# Substitutions in a minibinder against a Dyadobacter DUF4136 protein

The starting design is a 71-residue, three-helix minibinder that rests its second helix against a DUF4136 domain-containing protein from Dyadobacter. All structures and binding effects here are computed, and experiments could show something different.

Target sequence: MKKICILMILMVGCNTKSCNMDNLAGTLGTFQPWGFAASEDQMNKAIANLYAQNPKYVIPEKWKYLDNWEESGYGFLQGKIFYFGQIPEEMYYVSYSSDHIDDMKVMAISVRAVTDGNDSMRWFKNDEIQESEQKRINNRFYEEIIKKLEKLLGVPAQKFNP

Starting binder sequence: NNPPFTKEDIERLKKIAEELIEKAGLGEDEEKYQKLKAILMLIIAAAAGEGDEEKTIKKMEKAIKEFKARN

Computed backbone of the complex, before any changes:
């Protein structure tokens, strides 16, 4: 009974939304994923407004050579780079894409890669970074970007398991 | 620890979400109704692994209250 129930629960308990959101959050090793009840067009507008209200997040000229994600084969994703000029100086490559819960469109968004203040020549994925640094990055992304997106979209963000 | 939500649990929670939206008087504006429904479905999806139905319903009620305050 217990073993059979556990197996059935694991196979039946995976709802389409959790499985879809994990796939939308990107690849293995992605940072903390978030979901919004918003369309892709609404998210595009919210991000455009976020930059307009916070020009400090725009990638500075000296780092524009690192904006190579489309050329690196990631053009199939909606991606944005957010620059943080404070200590530590860093950039987050953030991807977002749509999915469905039944017939409803939702948006998933997460950091996919980061630069650090000591190595501005490449991007690091979540699994290349120490756990304490992962937590710091996830917290900055929430406090700086996700909270602003909540206000711009008028809906709360939902935290999903990575 | 609770087992994850089953398909039947998820369907029951979806119906509860619809009832909560209608009780809140938000059923007449189709755009607001669909947006709030999507918010509640995300809450159910995010909670499915934890499997705590009572906690999930309380989160849905809170989300409706906050939605009304913003809209």
């Amino acid at each position: 009974m217990k073993k059979i129930c556990i197996l059935m629960i694991l196979m039946v308990g995976c709802n389409t939304k959790s499985c879809n959101m994990d796939n939308l959050a990107g690849t293995l090793g992605t940072f903390q994923p978030w979901g919004f009840a918003a369309s892709e067009d609404q998210m595009n507008k919210a991000i455009a407004n976020l930059y307009a209200q916070n020009p400090k997040y725009v990638i500075p000229e000296k780092w524009k050579y690192l904006d190579n994600w489309e050329e690196s084969g990631y053009g199939f994703l909606q991606g944005k780079i957010f620059y943080f000029g404070q200590i530590p100086e860093e950039m987050y490559y953030v991807s977002y894409s749509s999915d469905h819960i039944d017939d409803m469109k939702v948006m998933a968004i997460s950091v996919r890669a980061v630069t650090d203040g000591n190595d501005s020549m490449r991007w690091f994925k979540n699994d290349e970074i120490q756990e304490s640094e992962q937590k710091r990055i996830n917290n900055r992304f929430y406090e700086e970007i996700i909270k602003k997106l909540e206000k711009l979209l008028g809906v709360p963000a939902q935290k999903f398991n990575p | 620890n609770n087992p994850p939500f089953t398909k039947e649990d998820i369907e029951r929670l979806k119906k509860i979400a619809e009832e909560l939206i209608e009780k809140a008087g938000l059923g007449e504006d189709e755009e607001k109704y669909q947006k709030l429904k999507a918010i509640l479905m995300l809450i159910i999806a995010a909670a499915a692994g934890e499997g705590d139905e009572e906690k999930t319903i309380k989160k849905m009620e809170k989300a409706i209250k906050e939605f009304k305050a913003r809209n």

At the centre, binder Leu42 sits among target Phe36, Ala37, Ile101, Val106, Gln158 and Phe160. On one side, binder Lys37, Ala38 and Met41 gather around target Met104. On the other, binder Lys35 and Ile39 meet target Val155. Binder Ile43 touches target Gln158, and binder Ala45 and Ala46 face target Phe160. From helix 1, binder Lys14 forms a salt bridge with target Asp102.

1. The first mutant changes lysine 37 to valine and arginine 70 to leucine. The lysine lies against target Met104, while the arginine, on helix 3, only grazes target Glu150 and Gly154. The pair is predicted to improve binding greatly and becomes the current lead. The binder shifts, Val37 meets target Ile6, and Leu70 settles against target Glu150, Lys151, Gly154, Val155 and Pro156. Leucine plausibly suits the nonpolar parts of this patch, though this mutant alone cannot divide the credit.

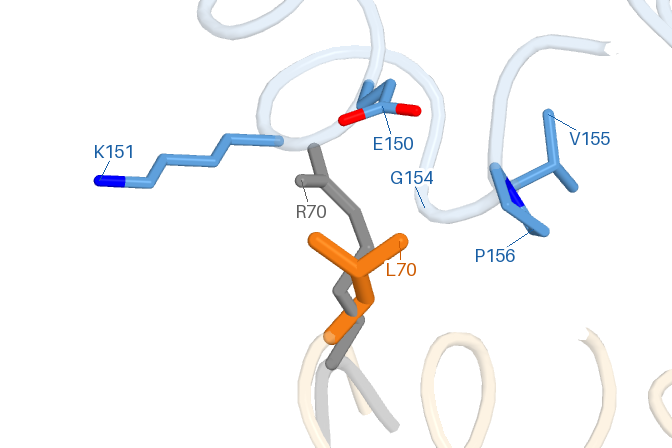
Arginine 70 (gray, overlaid on the new pose) to leucine (orange), with target Glu150, Lys151 and Gly154 to Pro156 in blue. Each close-up shows one of several predicted models, with close polar atoms joined by dashes; some don't hold up in repeat predictions, and the text doesn't count them.

2. Next come glycine 27 to alanine, methionine 41 to tyrosine and isoleucine 43 to valine. In the current lead, the loop glycine has no lasting target contact, the methionine touches target Leu10 and Met104, and the isoleucine touches target Gln158. Together they are predicted to boost binding, and all three are kept. Tyr41 spans target Ile101 and Met104, Val43 stays on Gln158, and Ala27 remains free, while a shift removes the contacts with target Ile6 and Leu10. The ring may cover the two hydrophobic side chains better, but its effect is not isolated.

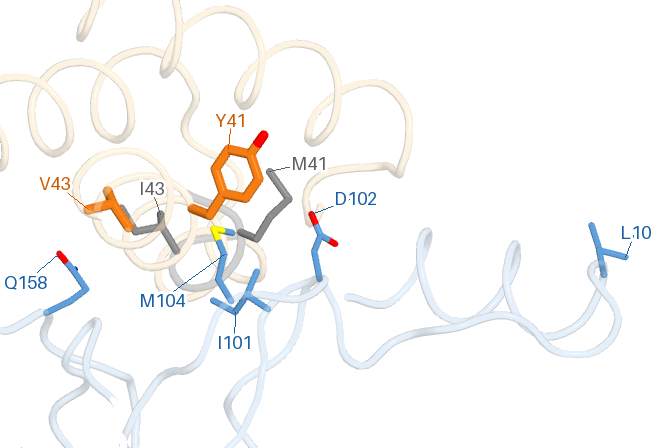
Methionine 41 to tyrosine and isoleucine 43 to valine, near target Ile101, Met104 and Gln158.

3. Changing valine 37 to lysine restores the starting residue at a position that now touches target Met104. This is predicted to be helpful, and the mutant becomes the current lead. The pose adjusts, and Lys37 also lies on Met104. Its long carbon chain may supply the packing while its charged tip stays in water. The result suggests that Leu70 drove the first gain.

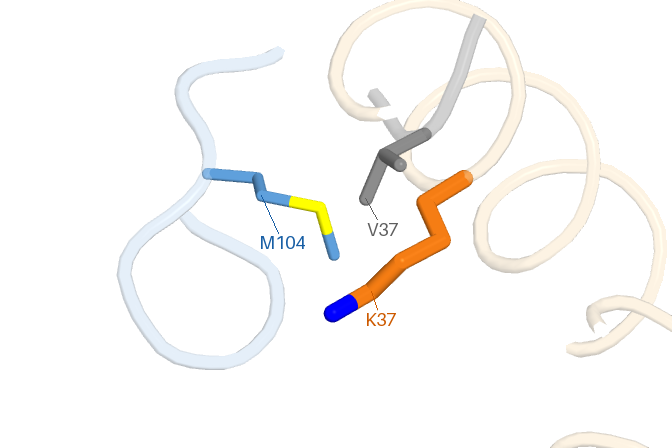
Valine 37 to lysine, beside target Met104.

4. This mutant combines alanine 45 to threonine, alanine 46 to tyrosine and asparagine 71 to tyrosine. Ala45 brushes target Val12, Ile101 and Phe160, Ala46 rests on Phe160, and Asn71 hydrogen-bonds to the backbone of target Gly154. The set is predicted to impair binding severely and is dropped. Thr45 meets target Ile101 and Tyr46 reaches Gly35, Gln158 and Phe160, but the hydrogen bond disappears and binder Tyr41 and Leu42 lose Ile101. The added bulk may lever helix 2 out of place.

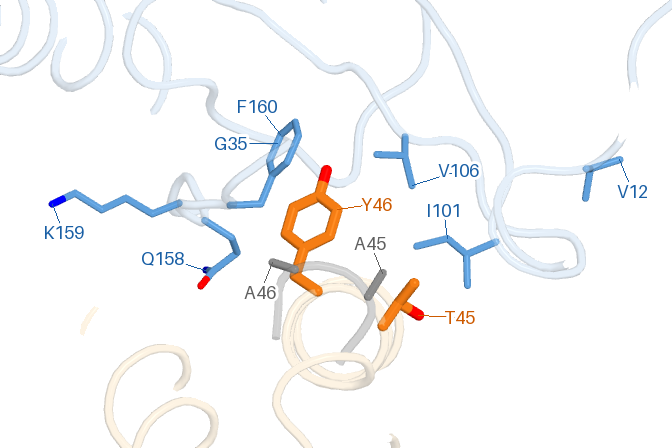
Alanine 45 to threonine and alanine 46 to tyrosine, near target Gly35, Ile101, Gln158 and Phe160.

5. Leucine 70 to phenylalanine alters the residue covering target Glu150, Lys151 and Gly154 to Pro156. The substitution is predicted to diminish binding, so leucine stays. Phe70 touches the same residues, leaving the loss unexplained by contacts. A flat ring may simply fit less snugly than a branched chain.

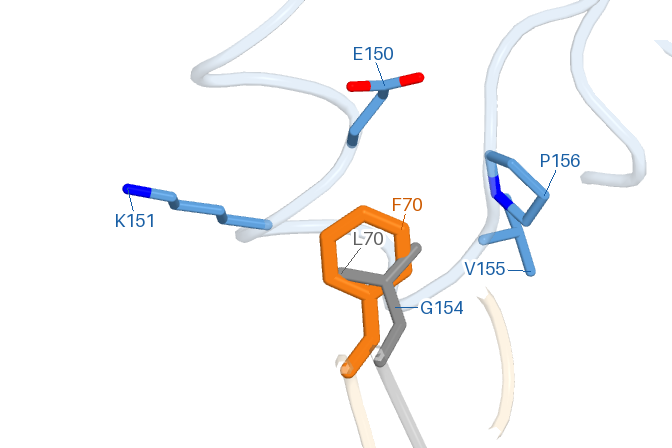
Leucine 70 to phenylalanine, against target Glu150, Lys151 and Gly154 to Pro156.

6. Tyrosine 41 to glutamine comes with leucine 70 to isoleucine, replacing the ring on target Ile101 and Met104 and the side chain on the patch around target Val155. The combination is predicted to be very harmful and is not kept. No reliable bound arrangement emerges, so new contacts cannot be read. Lost hydrophobic surface at 41 or altered branching at 70 could be responsible.

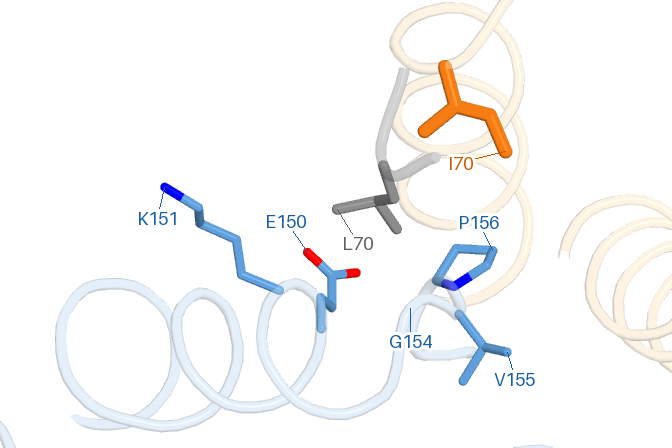
Leucine 70 to isoleucine, overlaid on the current lead's pose near target Glu150, Lys151 and Gly154 to Pro156.

7. Here the substitutions are alanine 45 to asparagine, glutamate 66 to tryptophan and leucine 70 to histidine. Ala45 sits lightly by target Ile101, Glu66 touches target Pro156, and Leu70 covers the adjoining patch. These are predicted to diminish binding sharply, and the current lead stands. Trp66 spreads over much of that patch, while His70 loses steady contact. Asn45 meets target Ile101 as binder Tyr41 and Leu42 leave it. The new tryptophan contacts apparently cannot offset the packing lost elsewhere.

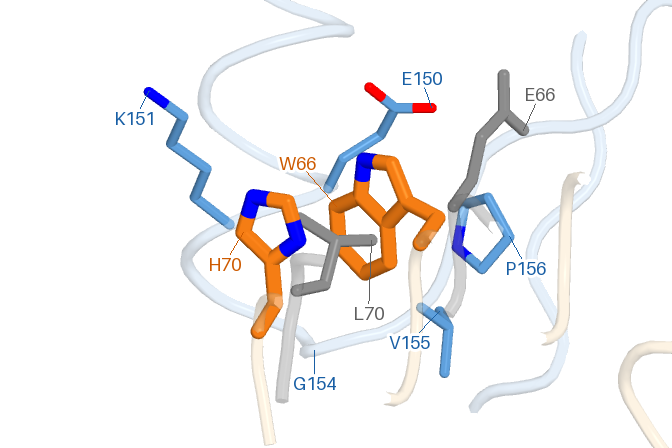
Glutamate 66 to tryptophan and leucine 70 to histidine, by target Glu150, Lys151 and Gly154 to Pro156.

8. Tyrosine 41 to methionine and leucine 70 to arginine return two starting residues to the sites at target Ile101 and Met104 and around target Val155. The reversal is predicted to impair binding greatly and is discarded. Met41 holds only Met104. Arg70 touches only target Gly154, hydrogen-bonding to its backbone, while binder Asn71 loses that bond and Glu66 leaves target Pro156. Broad nonpolar coverage seems worth more than the new polar contact.

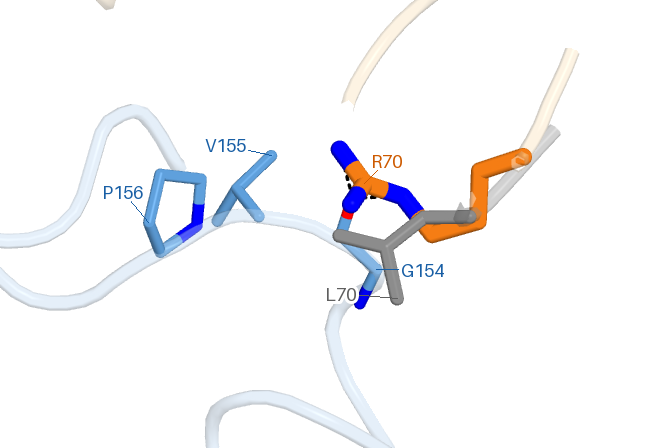
Leucine 70 to arginine, with the current lead overlaid on the new pose, by target Gly154, Val155 and Pro156.

9. The next mutant carries lysine 7 to phenylalanine, tyrosine 41 to valine and alanine 46 to tyrosine. Lys7 has no regular partner, Tyr41 covers target Ile101 and Met104, and Ala46 faces target Phe160. Predicted to be very harmful, the trio is set aside. Its placement on the target is uncertain. Valine may be too short at 41, and tyrosine may crowd position 46, as suspected in mutant 4.

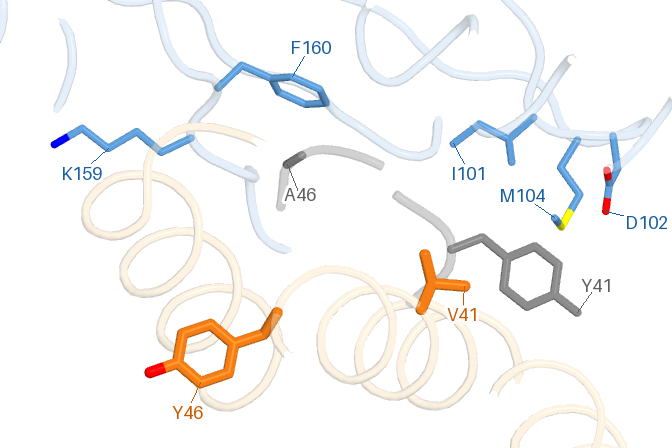
Tyrosine 41 to valine and alanine 46 to tyrosine, overlaid on the current lead's pose near target Ile101, Met104 and Phe160.

10. Leucine 70 to methionine puts an unbranched chain on the patch formed by target Glu150, Lys151 and Gly154 to Pro156. It is predicted to impair binding, and leucine is retained. In a shifted pose, Met70 keeps Gly154 to Pro156 but loses Glu150 and Lys151, while binder Phe67 gains target Val155. Taken with phenylalanine, this suggests that shape matters here as well as hydrophobicity.

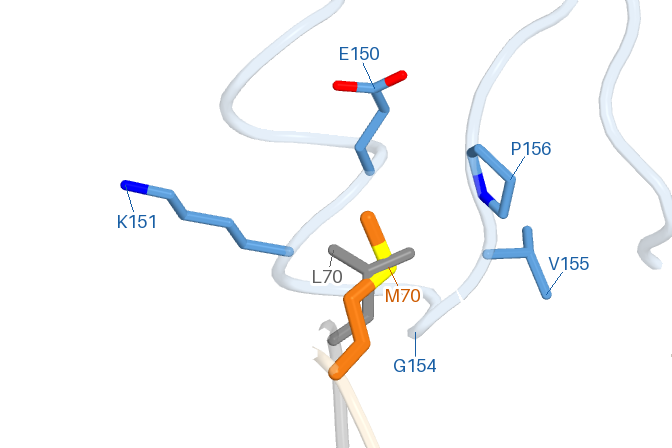
Leucine 70 to methionine, with target Glu150, Lys151 and Gly154 to Pro156.

11. Lysine 35 to tryptophan and lysine 37 to tryptophan replace side chains lying on target Val155 and Met104, respectively. The pair is predicted to diminish binding greatly and goes no further. There is no dependable pose to inspect. Rigid rings may not fit where flexible lysines do, and removing two positive charges could also matter.

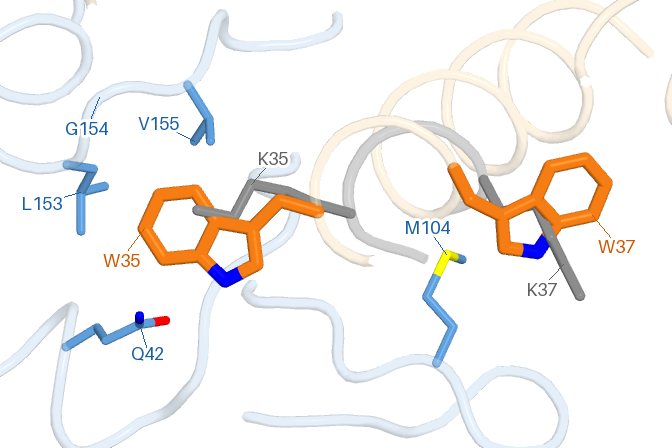
Lysines 35 and 37 to tryptophan, near target Gln42, Met104 and Val155.

12. Leucine 42 to arginine changes the residue enclosed by target Gly35, Phe36, Ile101, Val106, Gln158 and Phe160. This alone is predicted to be very harmful, so Leu42 stays. The binder no longer takes a well-defined position. The likely cause is the cost of burying a long, charged side chain in a mostly hydrophobic pocket.

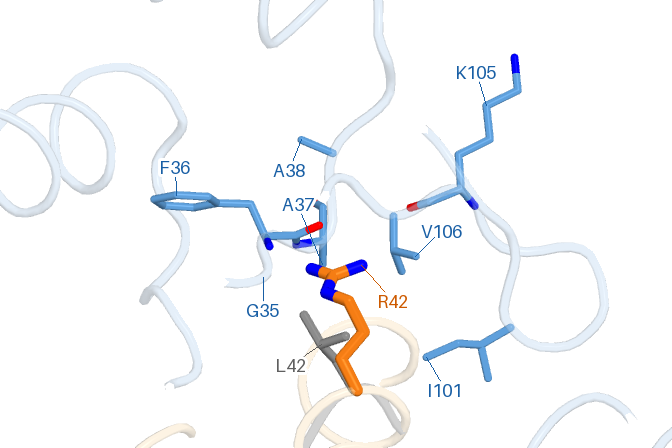
Leucine 42 to arginine, overlaid on the current lead's pose among target Gly35, Phe36, Ile101 and Val106.

13. Lysine 14 to glutamine is paired with alanine 63 to isoleucine. The lysine makes the salt bridge to target Asp102, and the alanine skims target Pro156 and Gln158. The mutant is predicted to impair binding severely and is not adopted. Its pose is unresolved. Neutral glutamine cannot form a salt bridge, but crowding by the branched isoleucine is also a possible cause.

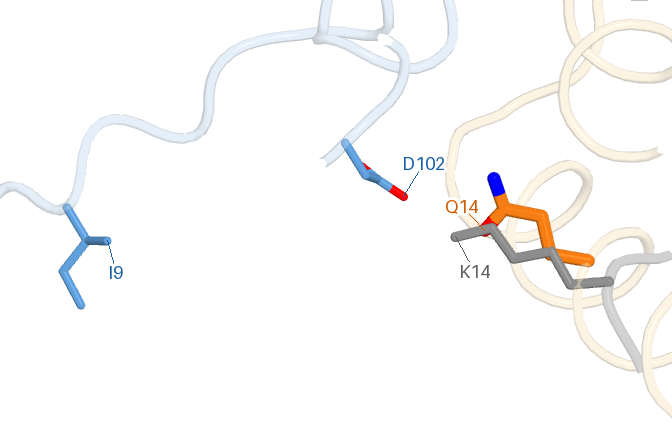
Lysine 14 to glutamine, with target Ile9 and Asp102.

14. Lysine 35 to tyrosine and alanine 45 to leucine alter a contact with target Val155 and a light touch on target Val12, Ile101 and Phe160. They are predicted to diminish binding steeply, leaving the current lead in place. Tyr35 trades Val155 for a hydrogen bond to target Gln42, Leu45 meets Ile101, and binder Phe67 picks up Val155. These contacts do not readily explain so large a loss.

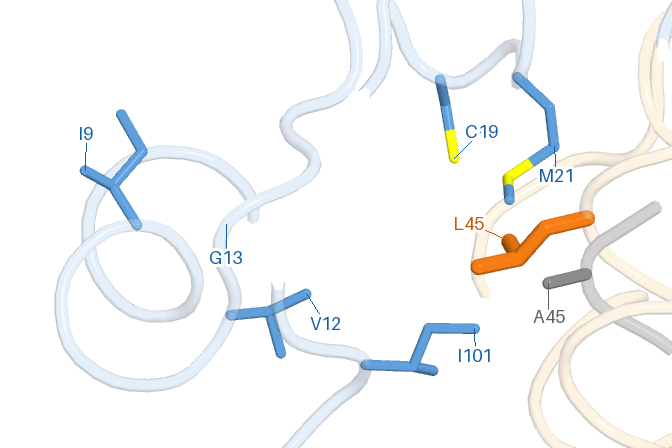
Alanine 45 to leucine, near target Val12, Met21 and Ile101.

15. Leucine 42 to threonine and valine 43 to leucine change the central pocket residue and its neighbour on target Gln158. The two are predicted to be highly harmful and are dropped. No trustworthy pose results. Small, polar threonine probably underfills the pocket, although a contribution from Leu43 cannot be excluded.

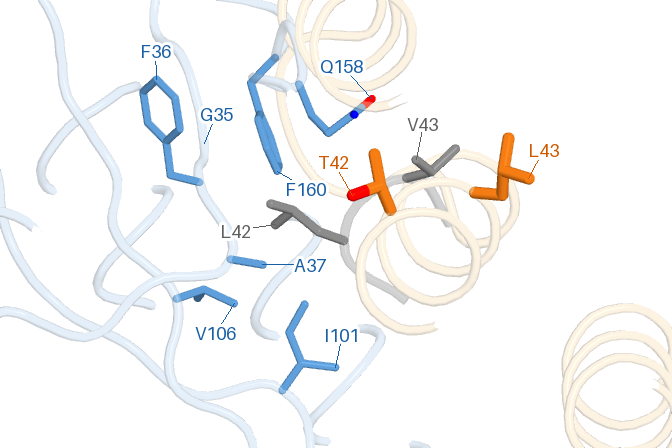
Leucine 42 to threonine and valine 43 to leucine, overlaid on the current lead's pose by target Phe36, Ile101, Val106, Gln158 and Phe160.

16. Isoleucine 10 to methionine accompanies alanine 63 to methionine. Ile10 has no persistent target contact, and Ala63 just reaches target Pro156 and Gln158. The pair is predicted to be harmless but brings no clear gain, so it is not kept. Met10 grazes target Cys19, and Met63 lies against Pro156 and Gln158. Binder Ala46 and Phe67 also gain contacts, but binder Glu66 nears target Glu150, and repulsion may cancel the extra packing.

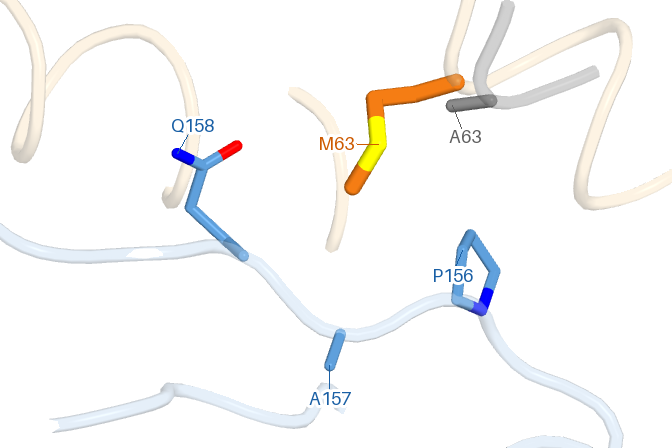
Alanine 63 to methionine, beside target Pro156, Ala157 and Gln158.

17. This mutant changes alanine 45 to valine and alanine 48 to tyrosine. The former lightly contacts target Val12, Ile101 and Phe160, and the latter has no steady partner. Predicted binding is about the same, and the current lead remains. Val45 nestles against target Thr16, Ile101 and Phe160, while Tyr48 only brushes Thr16. Position 45 thus seems to have room for a modest nonpolar increase.

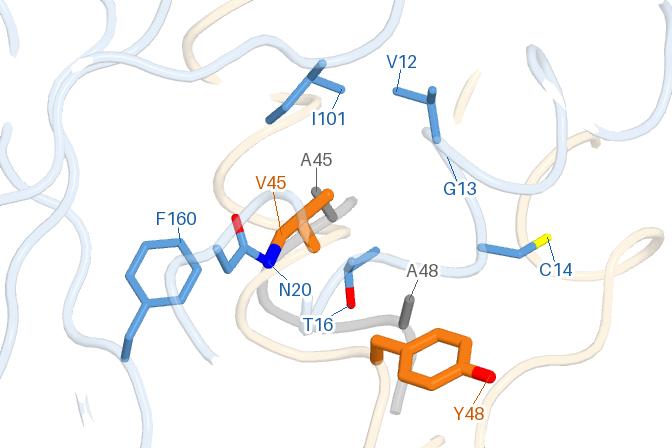
Alanine 45 to valine and alanine 48 to tyrosine, near target Thr16, Ile101 and Phe160.

18. Valine 43 to threonine swaps a methyl for a hydroxyl on the side chain touching target Gln158. The substitution is predicted to be harmless, with no clear benefit, and valine is retained. Thr43 hydrogen-bonds to Gln158. That bond may only repay the cost of taking both polar groups out of water.

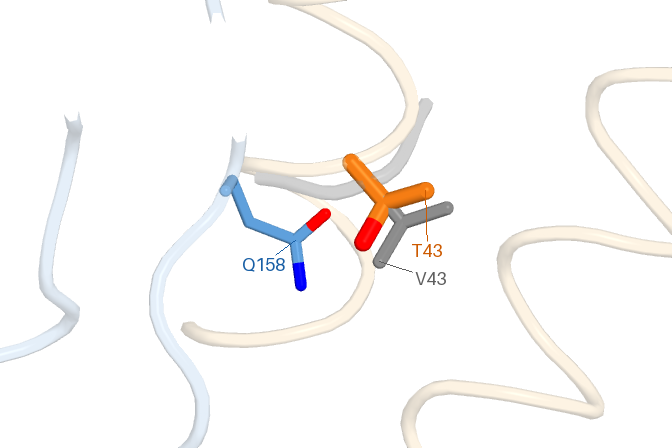
Valine 43 to threonine, beside target Gln158.

The best design overall is mutant 3, which is predicted to bind far better than the start. It carries glycine 27 to alanine, methionine 41 to tyrosine, isoleucine 43 to valine and arginine 70 to leucine.

Final binder sequence: NNPPFTKEDIERLKKIAEELIEKAGLAEDEEKYQKLKAILYLVIAAAAGEGDEEKTIKKMEKAIKEFKALN

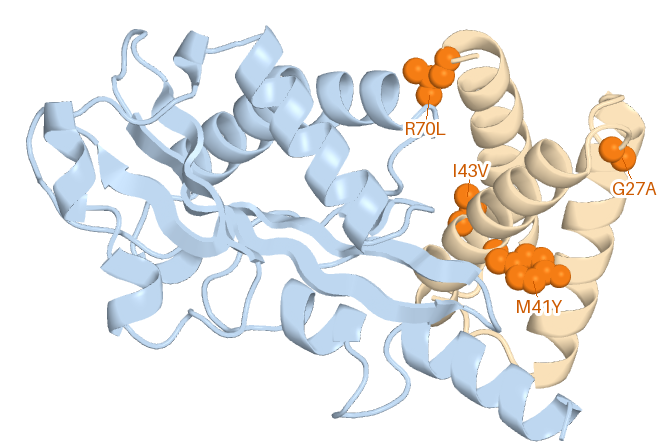
The final complex, with the target pale blue, the binder pale orange and side chains that differ from the start as orange spheres.

The predictions favor a binder anchored by hydrophobic packing at three positions. Leu42 fills the pocket lined by target Phe36, Ile101, Val106 and Phe160. Leu70 covers target Glu150, Lys151 and Gly154 to Pro156, where it outperforms phenylalanine and methionine. Tyr41 spans target Ile101 and Met104, though its support comes only from combined substitutions.

Around these anchors, the predictions favor lysine over valine at binder position 37 and accept valine or threonine at 43. Less directly, they support keeping Lys35, a small residue at 46, alanine or valine at 45, the Lys14 salt bridge to target Asp102, and the Asn71 hydrogen bond to target Gly154. They argue against charge in the central pocket and, from combined substitutions, against polar replacements of either leucine anchor and large rings at 35, 37 or 46. Extra contacts at the rim bring no predicted gain in these mutants, so the fit of the anchors comes first.